Student: The target is a DUF2750 domain-containing protein from Bacteroidota.

Target sequence: MIPTFTVPESLHYIVEHHKAFIEKVCAAELVYTLKNEEGYVSSACNLMEDDEGVPYDKMCFWSDKALAESCMVAEWQDCRVDMIPLSTFIESWCIGMSSEGLIAGTEASAEGIGFEIDPLELILELAAQLEHTGKSIQLEKFKDINELVQQIKDILS

Starting nanobody, numbered sequentially along the chain: QVKLQESGGGLVQPGGSLRLSCASSVPLSSLLAMGWYRQAPGKQRELVAGIDNDGDTSYADSVKGRFTISRDDAKNTVFLQMNSLTTEDTAVYYCNALETPGRRLSEYWGQGTQVTVSS

Predicted starting complex, target first:
């Protein structure tokens, strides 16, 4: 269970924390998530609903192991942190989440619900940050990050 | 596309008051939240105050008790009442809005309005 915090300071905080997530994940080239004996954890979105008013499901990610550990409370108390290389996060996790209709949640904490973003849009943000900092990543399924970005832009257009 | 237009900035003496306005091109009810940020020369932009669609408010510690954010849904306008101003409040103040178009939380920014607190 992600604790509730005061609104609207918490809404603006989730945006600011997400911006930091992008920077930190690209710098470290690592993403953290939570899993238990049944697999990787998910929850309902707080901010996003489908056309029928049903919240999308999301999977949660962190830039910092300790931040992820702070969320191991209530129904998540028996989880453990798992680490995902950034290239695997982009090519496997974000793409897979998109095909399943899942949302990516970033930087949830004891004080807030975290940011919620379409996983294809998240790839675009990560790619833009990598370019901004002059970093490259090696992909297995795509020639390079630019090819993936172009395909995503075609899908989203 | 959400457009935001700030007004009400200017020069004021320490201890004085100013009221900033931010007009939105869309109904405030269509937004998740609106807020005010400020940026002083050479400093990072900081969140000052926020107000959500339900009318709940929050404030940075540095302005608590002195600043009040409010909204007028009929005019699509958010206000920041700034009292007991000090030179530390000198900054460009930016209006901000949050929206979820589709499956993404998005930010929109105004152009900013200068507030200068000087004797």
């Amino acid at each position: 269970m992600i604790p509730t915090f005061t609104v609207p300071e918490s809404l603006h905080y989730i945006v600011e924390h997400h911006k930091a997530f992008i920077e930190k994940v690209c710098a470290a080239e690592l993403v953290y998530t939570l899993k238990n004996e049944e697999g990787y954890v998910s929850s309902a979105c707080n901010l996003m609903e489908d056309d029928e008013g049903v919240p999308y499901d999301k999977m949660c990610f962190w830039s910092d192991k300790a931040l992820a550990e702070s969320c191991m409370v209530a129904e998540w108390q028996d989880c453990r942190v798992d680490m995902i290389p950034l290239s695997t996060f982009i090519e496997s996790w974000c793409i897979g989440m998109s095909s399943e209709g899942l949302i990516a949640g970033t930087e949830a904490s004891a004080e807030g619900i975290g940011f919620e973003i379409d996983p294809l849009e998240l790839i675009l943000e990560l790619a833009a940050q990598l370019e901004h900092t002059g970093k490259s990543i090696q992909l297995e399924k795509f020639k390079d990050i630019n090819e993936l970005v172009q395909q995503i832009k075609d899908i989203l257009s | 596309q959400v457009k935001l237009q700030e007004s009400g900035g200017g020069l004021v003496q320490p201890g004085g008051s100013l009221r900033l306005s931010c007009a939105s091109s869309v109904p405030l009810s269509s937004l998740l939240a609106m807020g005010w940020y400020r940026q002083a020369p050479g400093k990072q932009r900081e969140l000052v105050a926020g107000i959500d669609n339900d009318g709940d408010t929050s404030y940075a510690d540095s302005v608590k008790g002195r600043f009040t954010i409010s909204r007028d849904d009929a005019k699509n306008t958010v206000f920041l009442q700034m009292n007991s101003l000090t030179t530390e409040d000198t900054a460009v103040y930016y209006c901000n809005a949050l929206e979820t178009p589709g499956r993404r939380l998005s930010e929109y920014w105004g152009q900013g309005t200068q507030v200068t607190v000087s004797s």

Tutor: All the structures and binding outcomes we discuss are computed, with none measured by experiment.

Student: What does Glu107Ala do in the binder's CDR3?

Tutor: It is predicted to diminish binding sharply. Glu107 lies against the target's Val15 and forms a salt bridge with Lys19, despite the like charge of Glu16 nearby. With alanine, the complex cannot be placed reliably. The bridge probably matters more than the repulsion, so the starting design remains the parent.

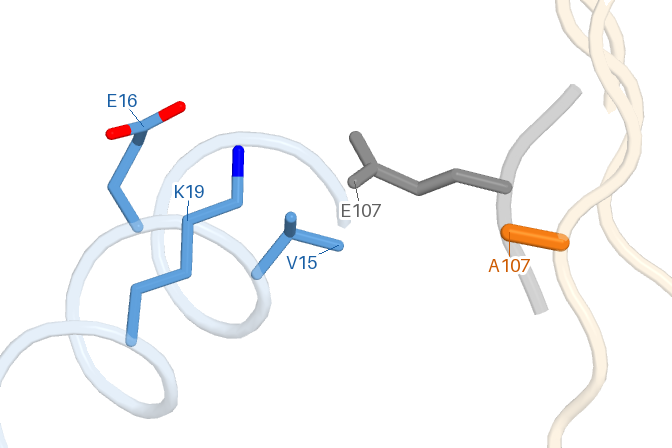
Glu107Ala near target Val15, Glu16 and Lys19, with the old side chain gray, the new one orange and target residues blue. Dashes in these pictures mark polar contacts in a single prediction; the text counts only contacts that most of the models share.

Student: What about Asp52Phe, in CDR2?

Tutor: That variant is a far poorer predicted binder. Asp52 only grazes the target's Leu11, and phenylalanine leaves the binding arrangement uncertain. The ring may be too bulky, but so faint a contact doesn't explain the loss.

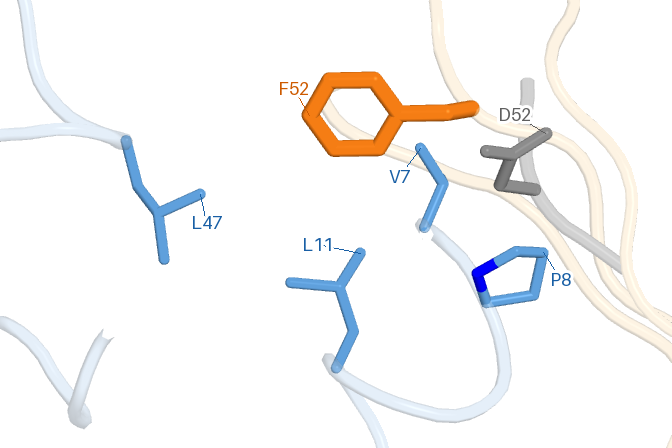
Asp52Phe with target Val7, Pro8, Leu11 and Leu47.

Student: And Ala33Asp + Thr100Tyr, in CDR1 and CDR3?

Tutor: Predicted binding is greatly reduced. In the parent, Ala33 rests against the target's Leu11 and Thr100 brushes the target's Leu47. The variant has no dependable pose. A charge beside a leucine could be costly, as could a large ring, and this pair cannot separate the two.

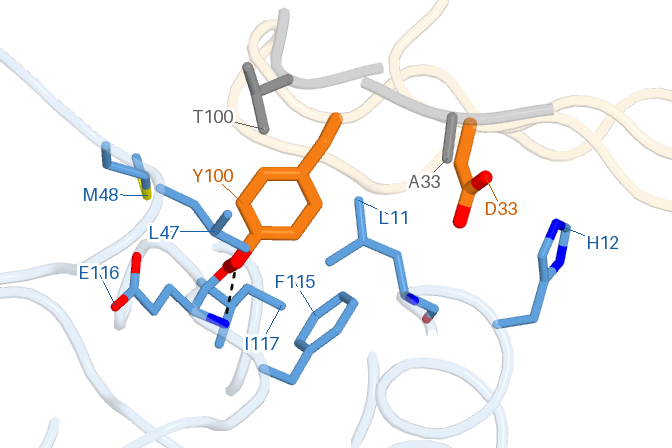
Ala33Asp + Thr100Tyr amid target residues including Leu11, His12, Leu47 and Phe115.

Student: How does Asp52Thr + Glu107Ala fare?

Tutor: It is a much poorer predicted binder. Asp52, with its light touch on the target's Leu11, is replaced, the carboxylate that pairs with target Lys19 is gone, and no clear pose emerges. Glu107Ala alone already does this, so we learn only that threonine fails to rescue it.

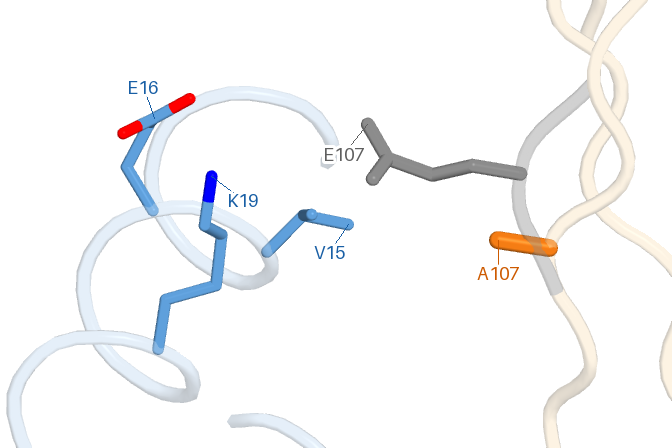
Glu107Ala with target Val15, Glu16 and Lys19.

Student: What happens with Tyr59His + Thr100Ile?

Tutor: Predicted binding is improved, and this becomes the parent. In CDR2, Tyr59 has no consistent target contact, while histidine just reaches the target's Tyr13. Isoleucine at 100 turns threonine's glancing contact with the target's Leu47 into real packing. Replacing a hydroxyl with hydrocarbon plausibly suits that leucine, though the credit belongs to the pair.

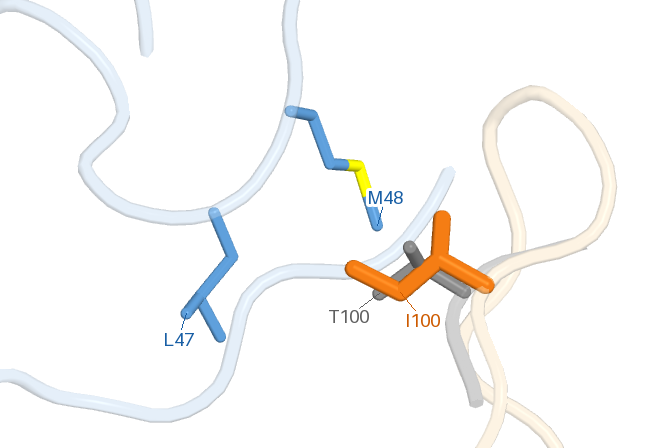
Thr100Ile beside target Leu47 and Met48.

Student: What does Ala33Val do to this parent?

Tutor: It is predicted to diminish binding severely. Ala33 now lightly touches the target's Leu11 and His12, and with valine the docking becomes unreliable. Valine is nonpolar too, so I suspect a lack of room, which would also fit the earlier variant carrying aspartate here.

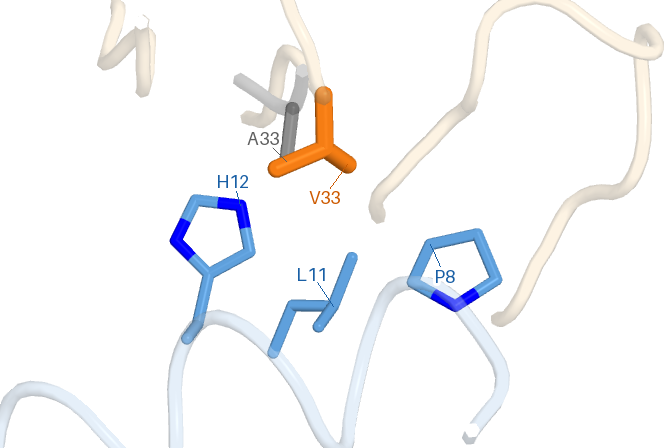
Ala33Val near target Pro8, Leu11 and His12.

Student: And Ser58Ala + Arg103Glu?

Tutor: The pair is a poorer predicted binder. Ser58 in CDR2 contacts the target's Glu9, Ser10 and Tyr13, hydrogen-bonding to Ser10. Arg103 in CDR3 lies against target Tyr56 and Ile103, bonds to the Leu102 backbone and forms a salt bridge with Asp118. The variant docks differently, with Ala58 against target Met83 and Pro85 and Glu103 making no lasting contact. Reversing the charge facing Asp118 is a plausible cause, but the serine's hydroxyl disappears too.

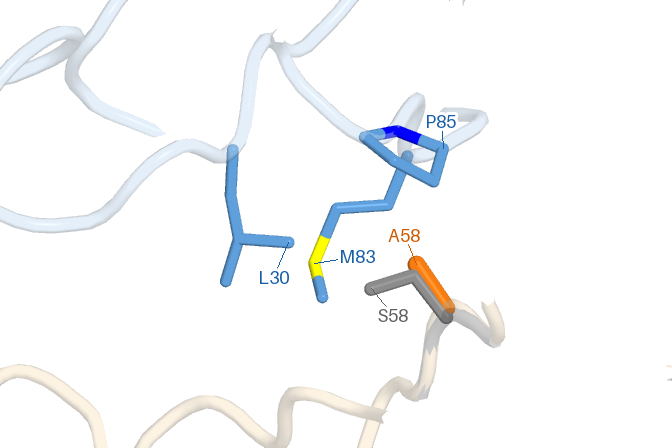
Ser58Ala near target Leu30, Met83 and Pro85, with the old binder laid onto the new pose.

Student: What about Leu105Phe, in CDR3?

Tutor: This swap is predicted to boost binding, and it is carried forward. Leucine leans on the target's Phe115; phenylalanine keeps that contact and also reaches Val15. The larger ring seems to fill the nonpolar space between them better. Elsewhere, binder His59 gains a backbone hydrogen bond with target Tyr13, while Ser58 loses its packing against target Ser10.

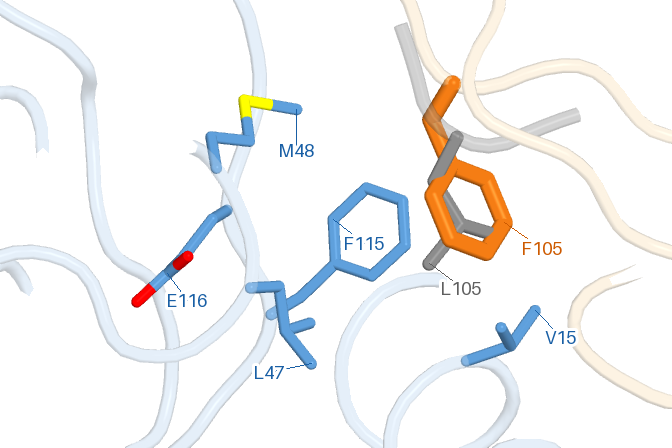
Leu105Phe among target Val15, Leu47, Met48, Phe115 and Glu116.

Student: How does Gly50Asp + Ser58Asn turn out, with both swaps in CDR2?

Tutor: It is a better predicted binder and the new parent. Gly50 hardly meets the target's His12, whereas aspartate sits against it and hydrogen-bonds to target Ser10. Position 58 gives up its own bond to Ser10 and its contact with target Tyr13, with asparagine simply resting against Ser10. So the hydrogen bond changes hands, and the added His12 contact may help, though neither swap is isolated. The gain comes despite losing the His59 backbone bond and the packing of binder Ala33 and Leu47 against target Leu11 and Glu16, respectively.

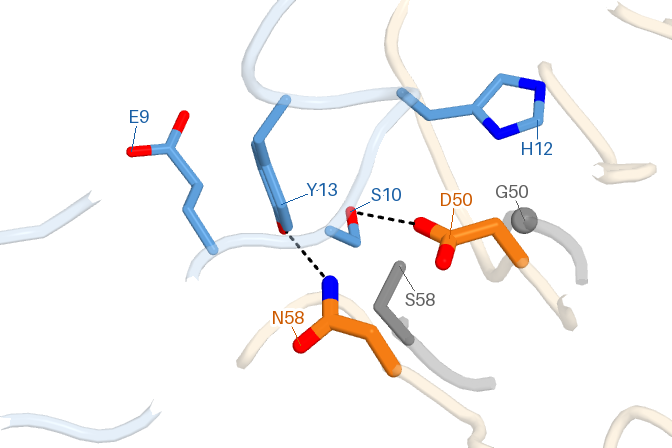
Gly50Asp + Ser58Asn with target Glu9, Ser10, His12 and Tyr13.

Student: What does Gly102Arg do in CDR3?

Tutor: Predicted binding is reduced, so the parent stands. Gly102 makes no regular contact with the target, and arginine adds a salt bridge to the target's Asp51. The contacts don't explain the drop. Perhaps the loop needs glycine's flexibility, and an exposed salt bridge often adds little.

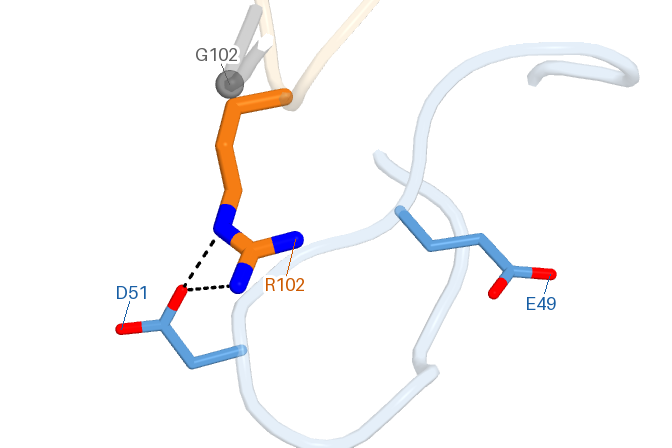
Gly102Arg near target Glu49 and Asp51.

Student: And Gly35Ser + Arg104Tyr, in CDR1 and CDR3?

Tutor: Together they are predicted to diminish binding greatly. Gly35 skims the target's His12, and serine presses against it with a hydrogen bond. Arg104 trades its salt bridge to target Glu121 for tyrosine's contacts with Asp118, Glu121 and Leu156. Framework Tyr37 also loses its packing against target Glu16. Crowding at His12 or the missing charge could be responsible; additional contacts need not mean a better fit.

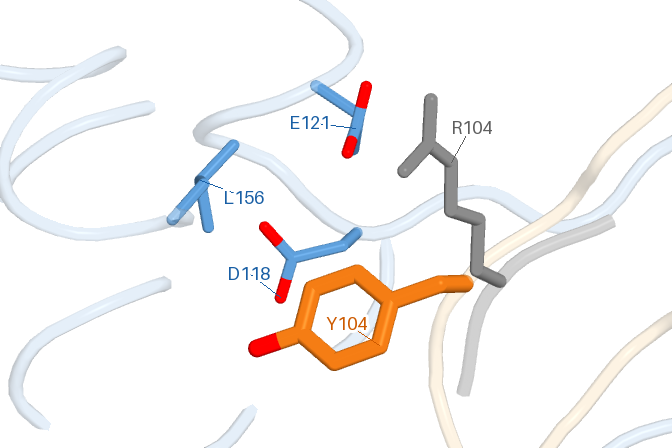
Arg104Tyr with target Asp118, Glu121 and Leu156.

Student: What about Leu98Thr, in CDR3?

Tutor: That is a far poorer predicted binder. Leu98 nestles against Leu11, His12 and Val15 on a target helix, and with threonine no trustworthy pose is found. A shorter, more polar side chain probably cannot cover that largely nonpolar patch.

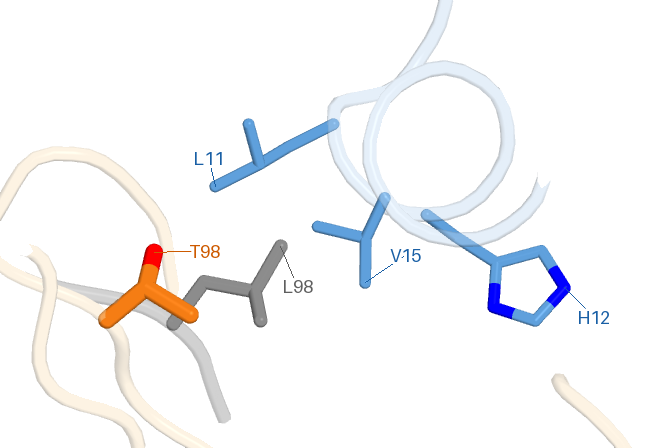
Leu98Thr facing target Leu11, His12 and Val15.

Student: How does Gly35Arg + Arg104Trp fare?

Tutor: Predicted binding is drastically reduced. A long, charged side chain replaces the glycine next to the target's His12, tryptophan cannot form arginine's salt bridge with target Glu121, and the pose is left unresolved. Both variants at these positions change them together, so neither position can take the blame alone.

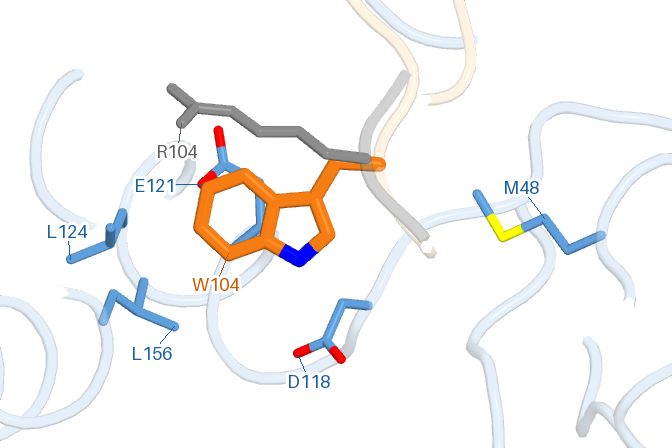
Arg104Trp among target Met48, Asp118, Glu121, Leu124 and Leu156.

Student: What happens with Leu32Glu, in CDR1?

Tutor: The variant is a better predicted binder and takes over as parent. Leu32 sits against the target's Leu11, while glutamate only grazes it. Losing a nonpolar contact would ordinarily hurt, so the contacts leave this gain unexplained.

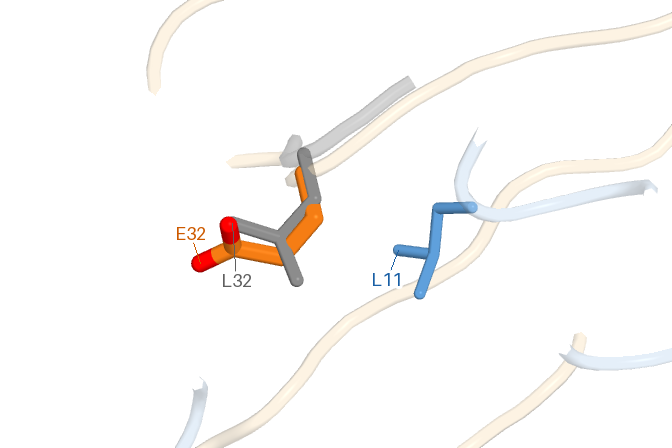
Leu32Glu beside target Leu11.

Student: And Gly102Arg on this parent?

Tutor: Once again it is predicted to diminish binding. Gly102 now brushes the target's Met48 and Glu49, and arginine forms the same salt bridge with Asp51. Seeing this on two parents strengthens the inference that glycine suits the loop better than arginine does.

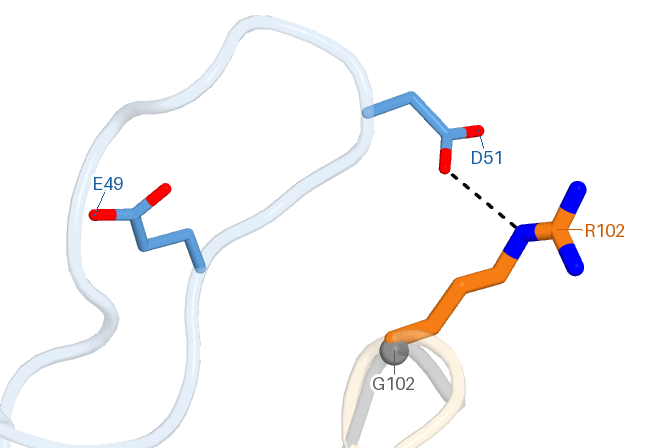
Gly102Arg with target Glu49 and Asp51.

Student: What about its neighbor, with Pro101Val?

Tutor: Predicted binding is improved, and the swap is kept. Neither proline nor valine holds a contact with the target, so the effect is probably indirect, through the shape of CDR3. Binder Glu32 now settles against target Leu11, while Ile100 leaves target Met48 and Arg104 loses its packing and salt bridge with target Glu121. That bridge appears dispensable, at least here.

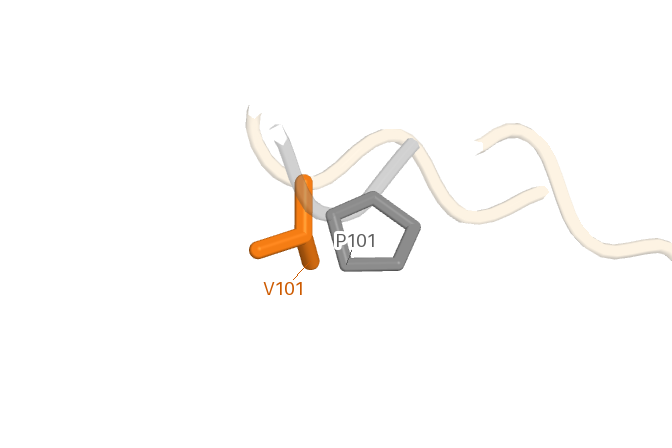
Pro101Val, with no target residue close enough to be drawn.

Student: What does Arg103Thr + Glu107Gly do?

Tutor: It is a much poorer predicted binder, with no credible pose. Threonine lacks the charge and reach with which Arg103 pairs with the target's Asp118, bonds to the Gly101 and Leu102 backbones and lies against Tyr56 and Ile103. Glycine removes the salt bridge to target Lys19. Given the result for Glu107Ala, that loss alone might suffice.

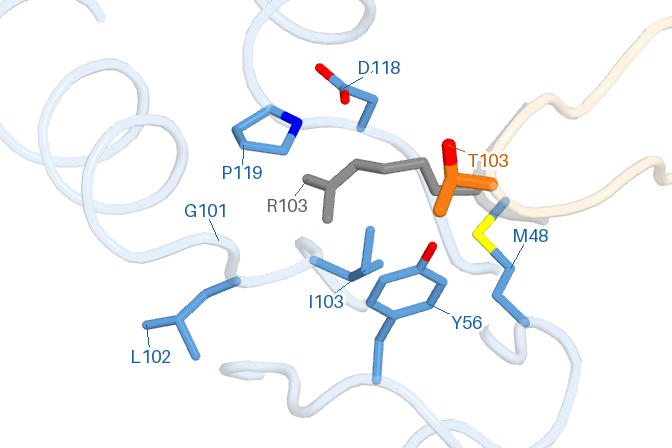
Arg103Thr near target Tyr56, Gly101, Leu102, Ile103 and Asp118, with the variant laid onto the earlier design's pose.

Student: And Leu98Asn?

Tutor: It is predicted to diminish binding heavily. Of leucine's contacts with the target's Leu11, His12 and Val15, asparagine retains only Leu11. It is close to leucine in size, so together with the threonine result this suggests that the patch needs a nonpolar partner.

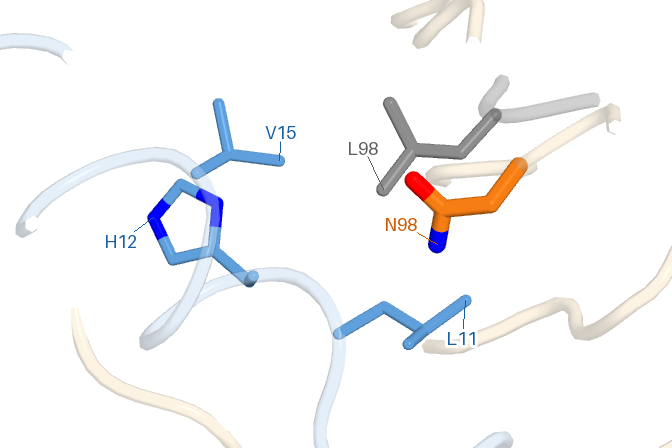
Leu98Asn facing target Leu11, His12 and Val15.

Student: Which design is best overall?

Tutor: The current parent, carrying Leu32Glu + Gly50Asp + Ser58Asn + Tyr59His + Thr100Ile + Pro101Val + Leu105Phe. It is a far better predicted binder than the start, and its interface is modelled with confidence.

Final sequence: QVKLQESGGGLVQPGGSLRLSCASSVPLSSLEAMGWYRQAPGKQRELVADIDNDGDTNHADSVKGRFTISRDDAKNTVFLQMNSLTTEDTAVYYCNALEIVGRRFSEYWGQGTQVTVSS

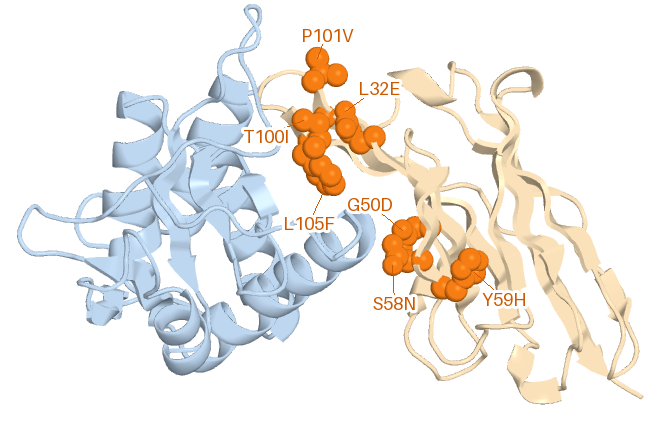
The whole final complex, with the target pale blue, the binder pale orange and side chains that differ from the start as orange spheres.

Student: So what does this target want from a binder?

Tutor: The predictions favor nonpolar cover from CDR3: Leu98 across the target's Leu11, His12 and Val15, and Phe105 between Val15 and Phe115. Ile100 adds cover at the target's Leu47, though it arrives as part of a pair.

Polar partners complete the modelled interface. The binder's Asn96 hydrogen-bonds to target His12, Tyr37 to Glu16, and Asp50 to Ser10, while binder Leu47 and Asn58 rest against target Tyr13. The predictions favor keeping the negative charge of Glu107 opposite target Lys19 and, less directly, the long, positive Arg103 opposite Asp118. They also favor Glu32 and Val101, for reasons the contacts leave unclear.

They disfavor polar replacements for Leu98, stripping the charge from Glu107, enlarging Ala33, phenylalanine at 52 and arginine at 102. Gly35 also looks safest left small, although that evidence comes only from paired swaps.